Editing an antibody against a grass NB-ARC domain-containing protein

The target is an NB-ARC domain-containing protein from the grass family, Poaceae, and the sequence used may be just one domain of it.

Target sequence: MERFTKEQEYALHFLVSLQQILFLNLSKLQSLPEGLQKHTNLKQLVVVSCPVVRSLPEDGLPKSLQELNVCHCGNAELKQQCEGLVGTIPKIILEL

The binder is an antibody Fv, starting from: VH: QVQLVQSGGGVVQPGRSLKLSCLASGYTFTYFTMNWVKQRPGRGLEWIGRIRISEGRIHYNQDFKDRFTISRDKSKNTLYLQMNSLRPEDTAVYYCARQLNPHLKDWGQGTLVTVSS VL: DIQMTQSPSTLSASVGDRVTITCKASENINGNLSWYQQKPGKAPKLLIYGADDLQTGVPSRFSGSGSGTDFTLTISSLQPDDFATYYCGQFYERPFTFGQGTKVEVK

Folding the sequences together gives this model.
């Protein structure tokens, strides 16, 4: 799966009780879904072994977020964006 | 150190065009979204739009979409604002700004545009 | 569009005063609010993002609070360098919008 459809993004945003989202071993995923900043209950976002995800959502991440885990993604753009969030999200895990 | 150095302003007659420039240094230009912001004299700030530099995707405030065009030259590390059919209400200082986690962290010094006959 | 309303429009204060500026959003913006400081002839400077997170290099006398529609910028003990105009801005939903500004001036 290279990217989320508009229907998939809409369905994800409708699930307002989600506390955790994991993207694992998605070798073709190019982008994270937009609108994550609207998920007021989201505590954890994990993006592991997704080598072609280039960036965080352009509209940002939810204030509720307690953990951002970005490991084995290998993208310098994504790494630099996550480094800019150090001190704003309580737990950031970067292993590239 | 991040620097955004702006140029291209001036005094022009109504109906004319101007192209503003914003030269970026001190970071990887293609890794970020850049924004344009308008400030009329003695007024607040008004968001014009943004461009994701790597892929060229643009979002406009609809109030500006018909006359203003955002573009960039990746090889010159330069962001542009093309302003057409200028009106007296376009008289303002125009800022470029680098977006980080959508907030506008780094700002250029501003470019004054005066539209007067 | 989300409207941002600041109060007061102008505030007269003395060095050492506790200064409070408020910003109200027309809709819930889930803490996606920034505060900017602007001095005459200068670009805005980011002070606070995410409603309550202090930007690197900003003095600790600045603080922010709020999470829904009502947000506050506080300067705990006003310094001479703090006389400026302050803007809030929301980055929750496009078009991004700003408050009209609050001028903090010498009493």

The site spans helices and loops, including Gln37 to Thr40, Ser55 to Lys63 and Ala76 to Pro90. Target residues have no prefix, while H: and L: mark the binder's heavy and light chains, each numbered sequentially. All structures and binding outcomes here are computer predictions, not measurements. Each variant is made from, and compared with, the best design so far, called the template.

Problem: Describe briefly the predicted binding consequence of L:Glu93Gln.

Solution: Essentially none, so the template stays. The CDR-L3 glutamate forms a salt bridge with Lys38, whereas neutral glutamine makes no steady contact. That bridge appears dispensable, although a new one between H:Arg52 and Glu77 may compensate.

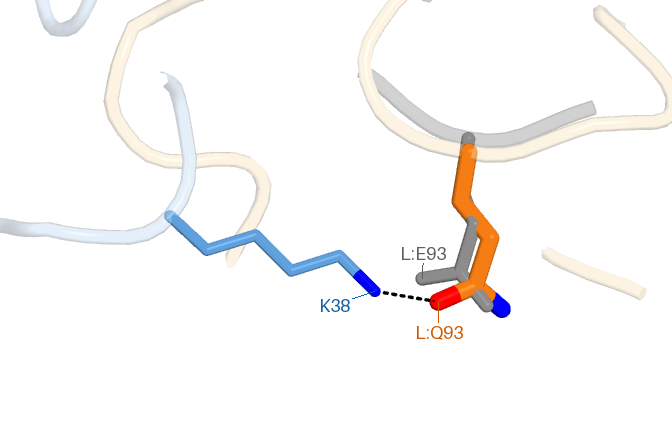
L:Glu93Gln beside Lys38, with the old side chain gray, the new one orange and target residues blue. Only one of the repeated predictions is pictured each time, with dashes for its possible hydrogen bonds; the text follows the consensus of the predictions, so the two can differ.

Problem: Is predicted binding lost with H:Pro102Gln?

Solution: No, it improves, and this variant becomes the template. Proline in CDR-H3 rests against Asp59 and Gly60 but cannot donate a hydrogen bond. Glutamine bonds to the backbone of Asp59 and Leu61, and H:Arg52 gains a bond to the Leu56 backbone. The loop's exposed backbone probably favors a polar partner.

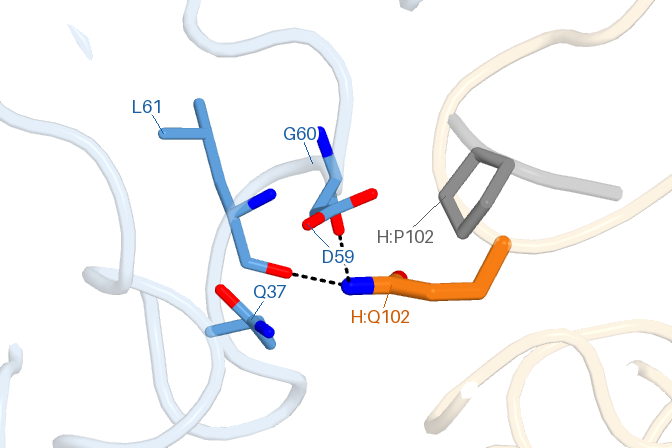
H:Pro102Gln near Gln37, Asp59, Gly60 and Leu61, with the old binder laid onto the new pose.

Problem: Rate H:Asn101Trp as a modification to predicted binding.

Solution: Harmful, most likely, and it is dropped. This CDR-H3 asparagine hydrogen-bonds to the Leu61 backbone and touches Leu85. Tryptophan lies against Leu61, Leu85, Thr88 and Ile89, but the bond disappears, as do those from H:Gln102 to Leu61 and H:Thr28 to Gln80. Extra hydrophobic contact apparently cannot repay these losses.

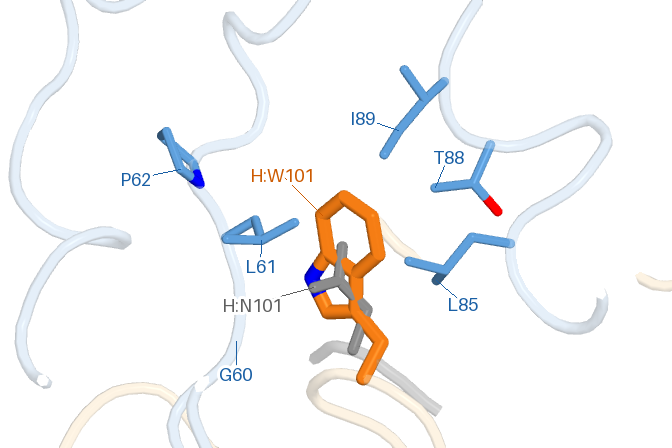
H:Asn101Trp among Gly60, Leu61, Pro62, Leu85, Thr88 and Ile89.

Problem: Predict the consequence of H:Thr33His/H:Asn101Phe for target engagement.

Solution: Probably far weaker engagement, so both edits are discarded. In the template, the CDR-H1 threonine hydrogen-bonds to Glu58 and the asparagine to Leu61. The variant cannot be placed reliably on the target, so its contacts are unknown. Two rings may crowd these positions, but neither can be blamed individually.

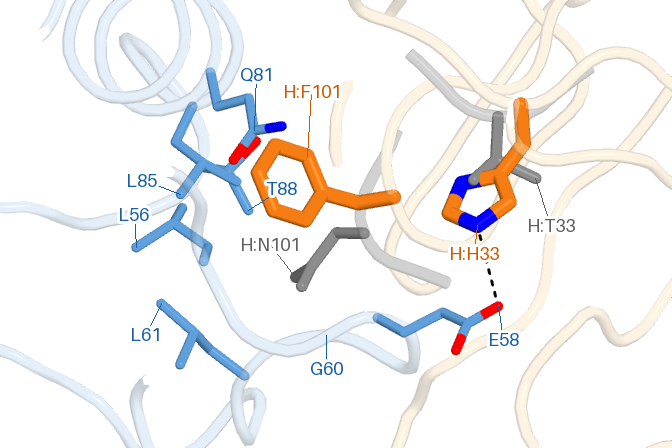
H:Thr33His/H:Asn101Phe with Leu56, Glu58, Gly60, Leu61, Gln81, Leu85 and Thr88.

Problem: Describe briefly the predicted binding consequence of L:Asp53Asn.

Solution: Little or none, and the template stands. Removing this CDR-L2 charge replaces a salt bridge to Lys63 with glancing contacts at Lys63 and Gly87. The bridge seems to contribute little, perhaps because water competes well for surface charges.

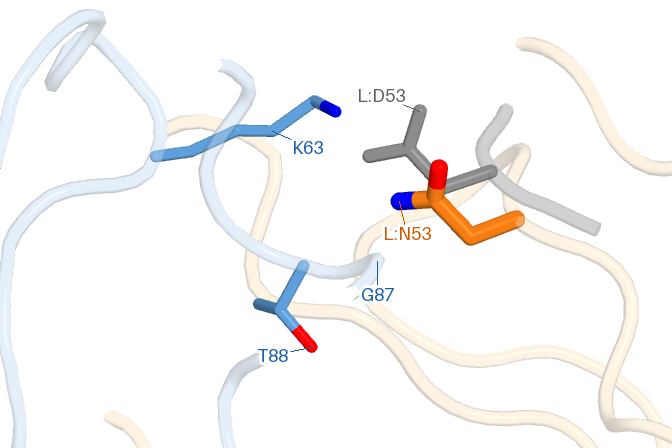
L:Asp53Asn near Lys63, Gly87 and Thr88.

Problem: Is predicted binding lost with H:Asn101Asp/L:Asp53Tyr?

Solution: No, it is preserved, though neither edit is adopted. Aspartate, shaped much like asparagine, keeps the Leu61 backbone bond and the Leu85 contact. Tyrosine gives up the Lys63 salt bridge to lie against Thr88 and bond to its backbone. H:Gln102 loses its Asp59 bond but touches Gly60. The edits may each be tolerated, or their effects may cancel.

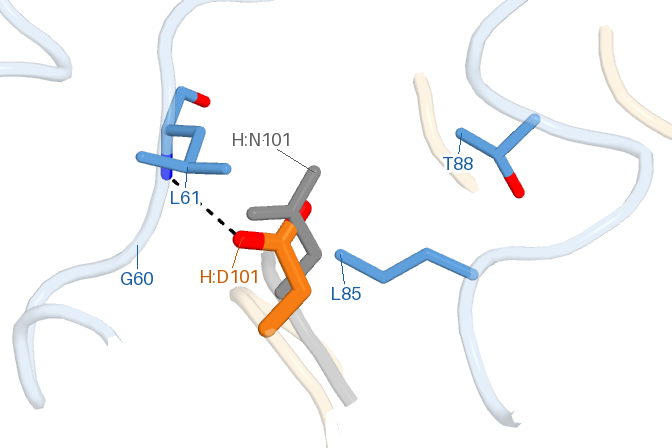
H:Asn101Asp with Gly60, Leu61, Leu85 and Thr88.

Problem: Rate H:Tyr27Leu/H:Leu100Tyr as a modification to predicted binding.

Solution: Harmful, most likely, so the template is unchanged. In CDR-H1, position 27 loses its faint contact with Gln80. In CDR-H3, the bulkier tyrosine meets Gly84 where leucine met Leu85. Despite new hydrogen bonds elsewhere, H:Phe32 leaves Gln80 and Gln81, H:Thr28 loses its backbone bond to Gln80, and H:Glu55 approaches the like-charged Glu58. Either edit could be disturbing the fit.

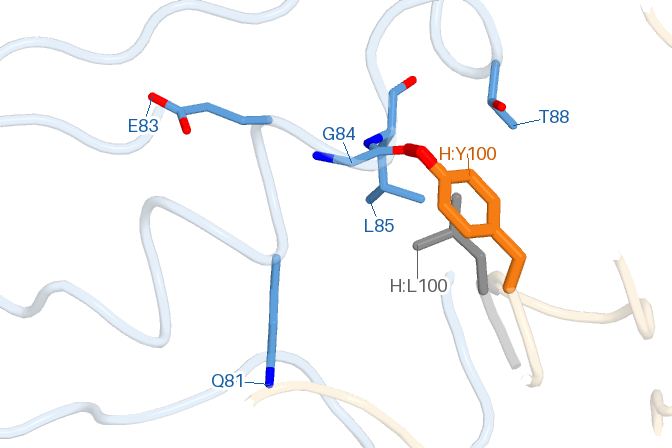
H:Leu100Tyr near Gln81, Glu83, Gly84, Leu85 and Thr88.

Problem: Predict the consequence of H:Tyr31Asp for target engagement.

Solution: Probably weaker engagement, and the edit is set aside. The CDR-H1 tyrosine covers Ala76, Glu77 and Gln80 while its backbone bonds to Gln81. Aspartate instead bonds to Asn75 and touches Glu77. The pose shifts, taking H:Thr28 and H:Phe32 off Gln80. A short acid is probably a poor substitute for a broad ring, especially beside a glutamate.

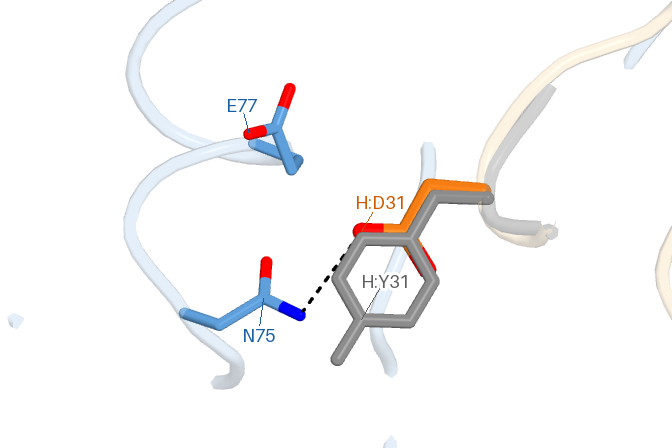
H:Tyr31Asp with Asn75 and Glu77, the old binder laid onto the new pose.

Problem: Describe briefly the predicted binding consequence of L:Asn32Trp.

Solution: No appreciable change, so asparagine remains. It only grazes Lys63 from CDR-L1, whereas tryptophan bonds to the Leu61 backbone and lies against Pro62, Lys63 and Thr88. However, H:Thr28 and H:Tyr31 lose contact with Gln80. Gains on one side of the interface seem to be offset on the other.

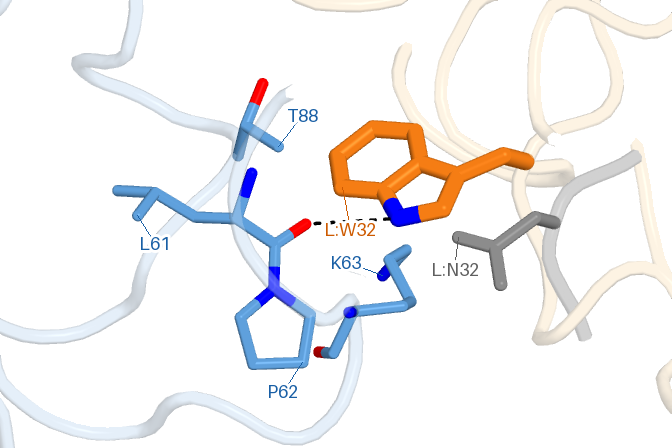
L:Asn32Trp among Leu61, Pro62, Lys63 and Thr88.

Problem: Is predicted binding lost with H:Arg57Lys?

Solution: No, it holds about level, and the template stays. Arginine in CDR-H2 forms a salt bridge with Glu58, which the shorter lysine scarcely reaches. H:Arg50 also pairs with Glu58, which may make this bridge redundant.

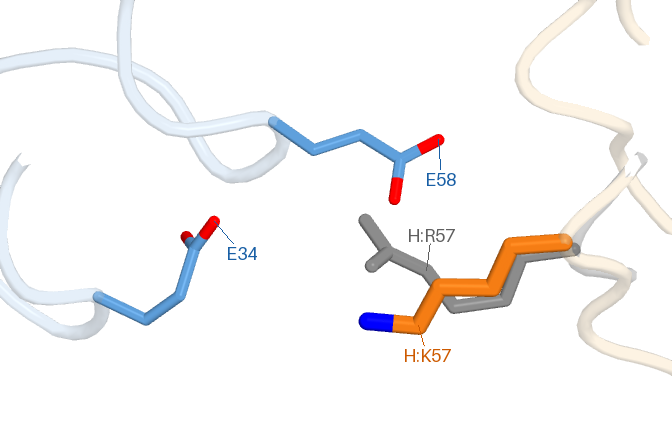
H:Arg57Lys near Glu34 and Glu58.

Problem: Rate H:His103Asp as a modification to predicted binding.

Solution: Beneficial, most likely, and this variant is the new template. Neither side chain at this CDR-H3 position touches the target steadily. Neighboring H:Gln102 gains contact with Gln37 but loses its Asp59 bond, and H:Arg52 loses its Leu56 bond. These contacts do not explain the improvement.

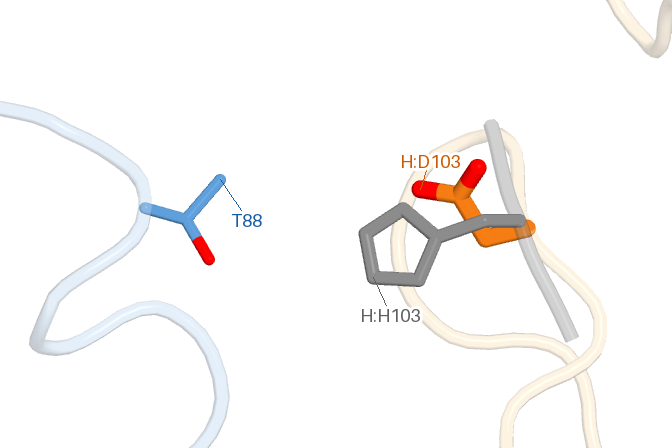
H:His103Asp with Thr88.

Problem: Predict the consequence of H:Thr33Ile/H:Gln102Ala for target engagement.

Solution: Probably weaker engagement, so neither edit is kept. Isoleucine still touches Glu58 but lacks threonine's hydrogen-bonding hydroxyl. Alanine gives up the Gln37 contact and Leu61 backbone bond, merely brushing Asp59. The L:Arg94 salt bridge to Asp59 also goes, although H:Arg52 gains one with Glu58. Removing two polar groups plausibly explains the decline, but their shares are unknown.

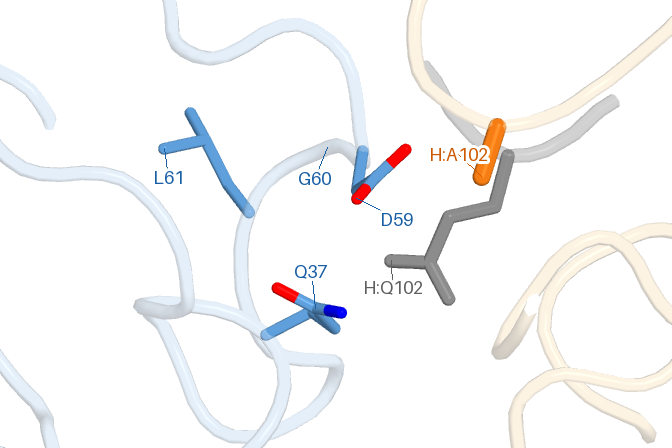
H:Gln102Ala near Gln37, Asp59, Gly60 and Leu61.

Problem: Describe briefly the predicted binding consequence of L:Tyr49Gln/L:Gly50Pro.

Solution: Large improvement, and the template takes both edits. Before, the framework tyrosine touches Thr88 and bonds to the Gly87 backbone, while the CDR-L2 glycine's backbone bonds to Lys63. Neither replacement contacts the target steadily. Lys63 instead exchanges its salt bridges with L:Asp52 and L:Asp53 for one with H:Asp103, and L:Asn32 bonds to the backbone of Gln37 and Lys63. The benefit seems indirect, perhaps because a smaller side chain and a stiffer loop let neighbors settle differently. Neither edit can be credited alone.

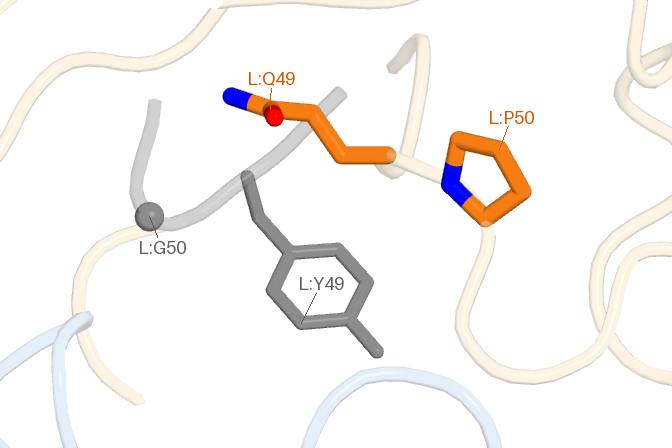
L:Tyr49Gln/L:Gly50Pro, with the old binder laid onto the new pose and no target residue close enough to draw.

Problem: Is predicted binding lost with H:Phe32Leu?

Solution: Yes, it declines sharply, so phenylalanine stays. Its ring in CDR-H1 rests on Gln80 and Gln81, while leucine has no steady contact. The bonds from H:Thr28 to Gln80 and H:Tyr31 to Gln81 also vanish, and new contacts elsewhere do not compensate. The flat ring probably seats this whole loop against the helix.

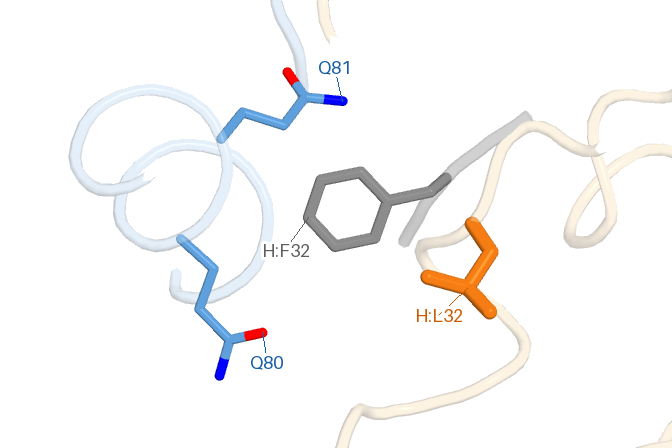
H:Phe32Leu beside Gln80 and Gln81.

Problem: Rate H:Tyr31Ala/H:His59Asn as a modification to predicted binding.

Solution: Harmful, most likely, and both are dropped. Alanine keeps the Glu77 contact and backbone bond to Gln81 but no longer covers Ala76 or Gln80. Position 59 in CDR-H2 only skims Glu58 with either residue, and H:Arg52 trades its Glu77 salt bridge for a bond to Ser55. Given the H:Tyr31Asp result, the missing ring is the likelier cause, though this pair cannot prove it.

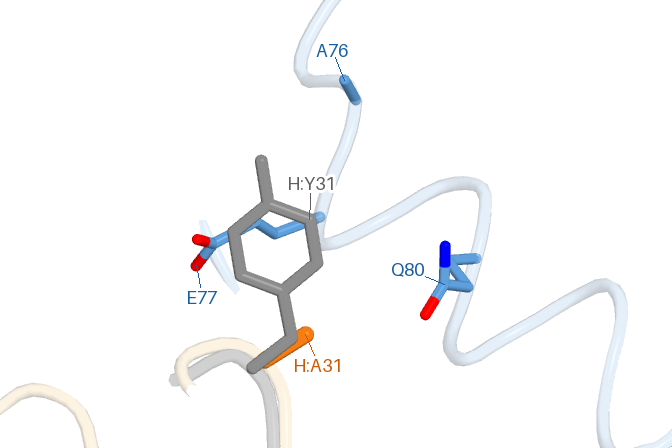
H:Tyr31Ala near Ala76, Glu77 and Gln80.

Problem: Predict the consequence of L:Tyr92His for target engagement.

Solution: Probably no change in engagement, so tyrosine remains. Histidine in CDR-L3 keeps the backbone bond to Gln37 and the Lys38 contact, though it no longer packs against Gln37. L:Glu93 gains a salt bridge with Lys38. A smaller ring seems sufficient, perhaps because the hydrogen bond comes from the binder's main chain.

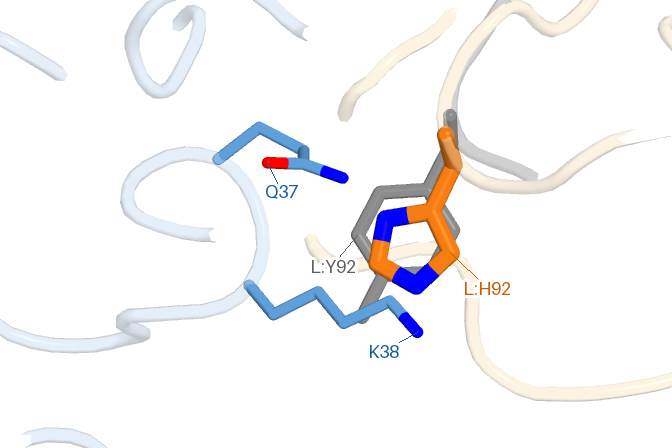
L:Tyr92His beside Gln37 and Lys38.

Problem: Describe briefly the predicted binding consequence of H:Gln99His/H:Asn101Leu.

Solution: Decline, and the template stands. Histidine in CDR-H3 loses glutamine's bond to the Glu58 backbone. Leucine touches Leu56, Gly60, Leu61 and Leu85, but its side chain cannot bond to the Leu61 backbone. H:Thr33 and H:Arg52 also lose contacts with Glu58. The edits are not separated, but trading hydrogen bonds for hydrophobic contact again appears unfavorable.

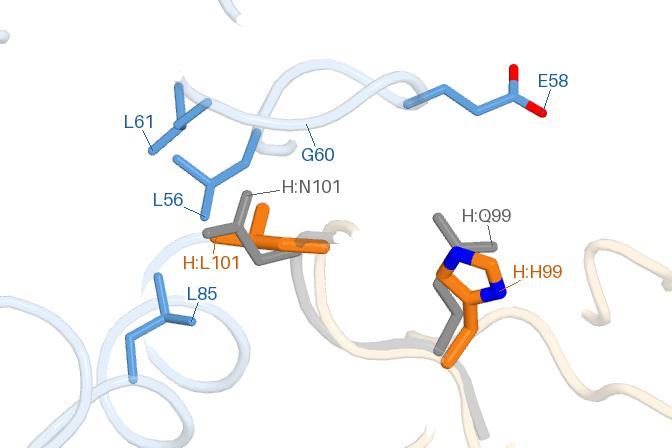
H:Gln99His/H:Asn101Leu with Leu56, Glu58, Gly60, Leu61 and Leu85.

The best design overall carries H:Pro102Gln/H:His103Asp/L:Tyr49Gln/L:Gly50Pro. It is predicted to bind far better than the starting design, with a confidently modelled interface.

Final sequence: VH: QVQLVQSGGGVVQPGRSLKLSCLASGYTFTYFTMNWVKQRPGRGLEWIGRIRISEGRIHYNQDFKDRFTISRDKSKNTLYLQMNSLRPEDTAVYYCARQLNQDLKDWGQGTLVTVSS VL: DIQMTQSPSTLSASVGDRVTITCKASENINGNLSWYQQKPGKAPKLLIQPADDLQTGVPSRFSGSGSGTDFTLTISSLQPDDFATYYCGQFYERPFTFGQGTKVEVK

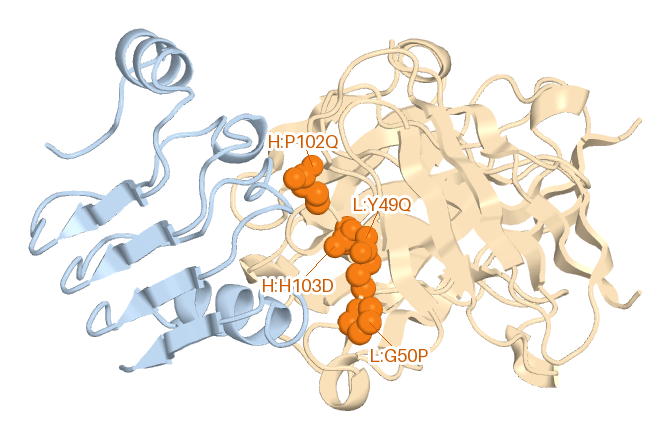
The whole final complex, with the target pale blue, the binder pale orange and side chains that differ from the start as orange spheres.

The predictions favor aromatic rings at H:31 and especially H:32, against the helix bearing Ala76, Glu77, Gln80 and Gln81. Along the loop from Glu58 to Leu61, they favor hydrogen-bonding side chains, with glutamine at H:102 and a small polar residue at H:101. H:Thr33, H:Gln99 and H:Leu100 are worth retaining, although they are changed only in pairs. H:Arg50 meets the acidic Glu58 and Asp59, but its importance is untested.

Around Lys63, the predictions favor aspartate at H:103 together with the L:Gln49 and L:Pro50 pair, which seems to work through its neighbors. The salt bridges from L:53, L:93 and H:57 each look expendable in the templates tested, and L:92 accepts a smaller ring. The predictions argue against removing the rings at H:31 and H:32, putting large hydrophobic residues at H:101, or adding contacts at the cost of the hold on Gln80 and the Leu61 backbone.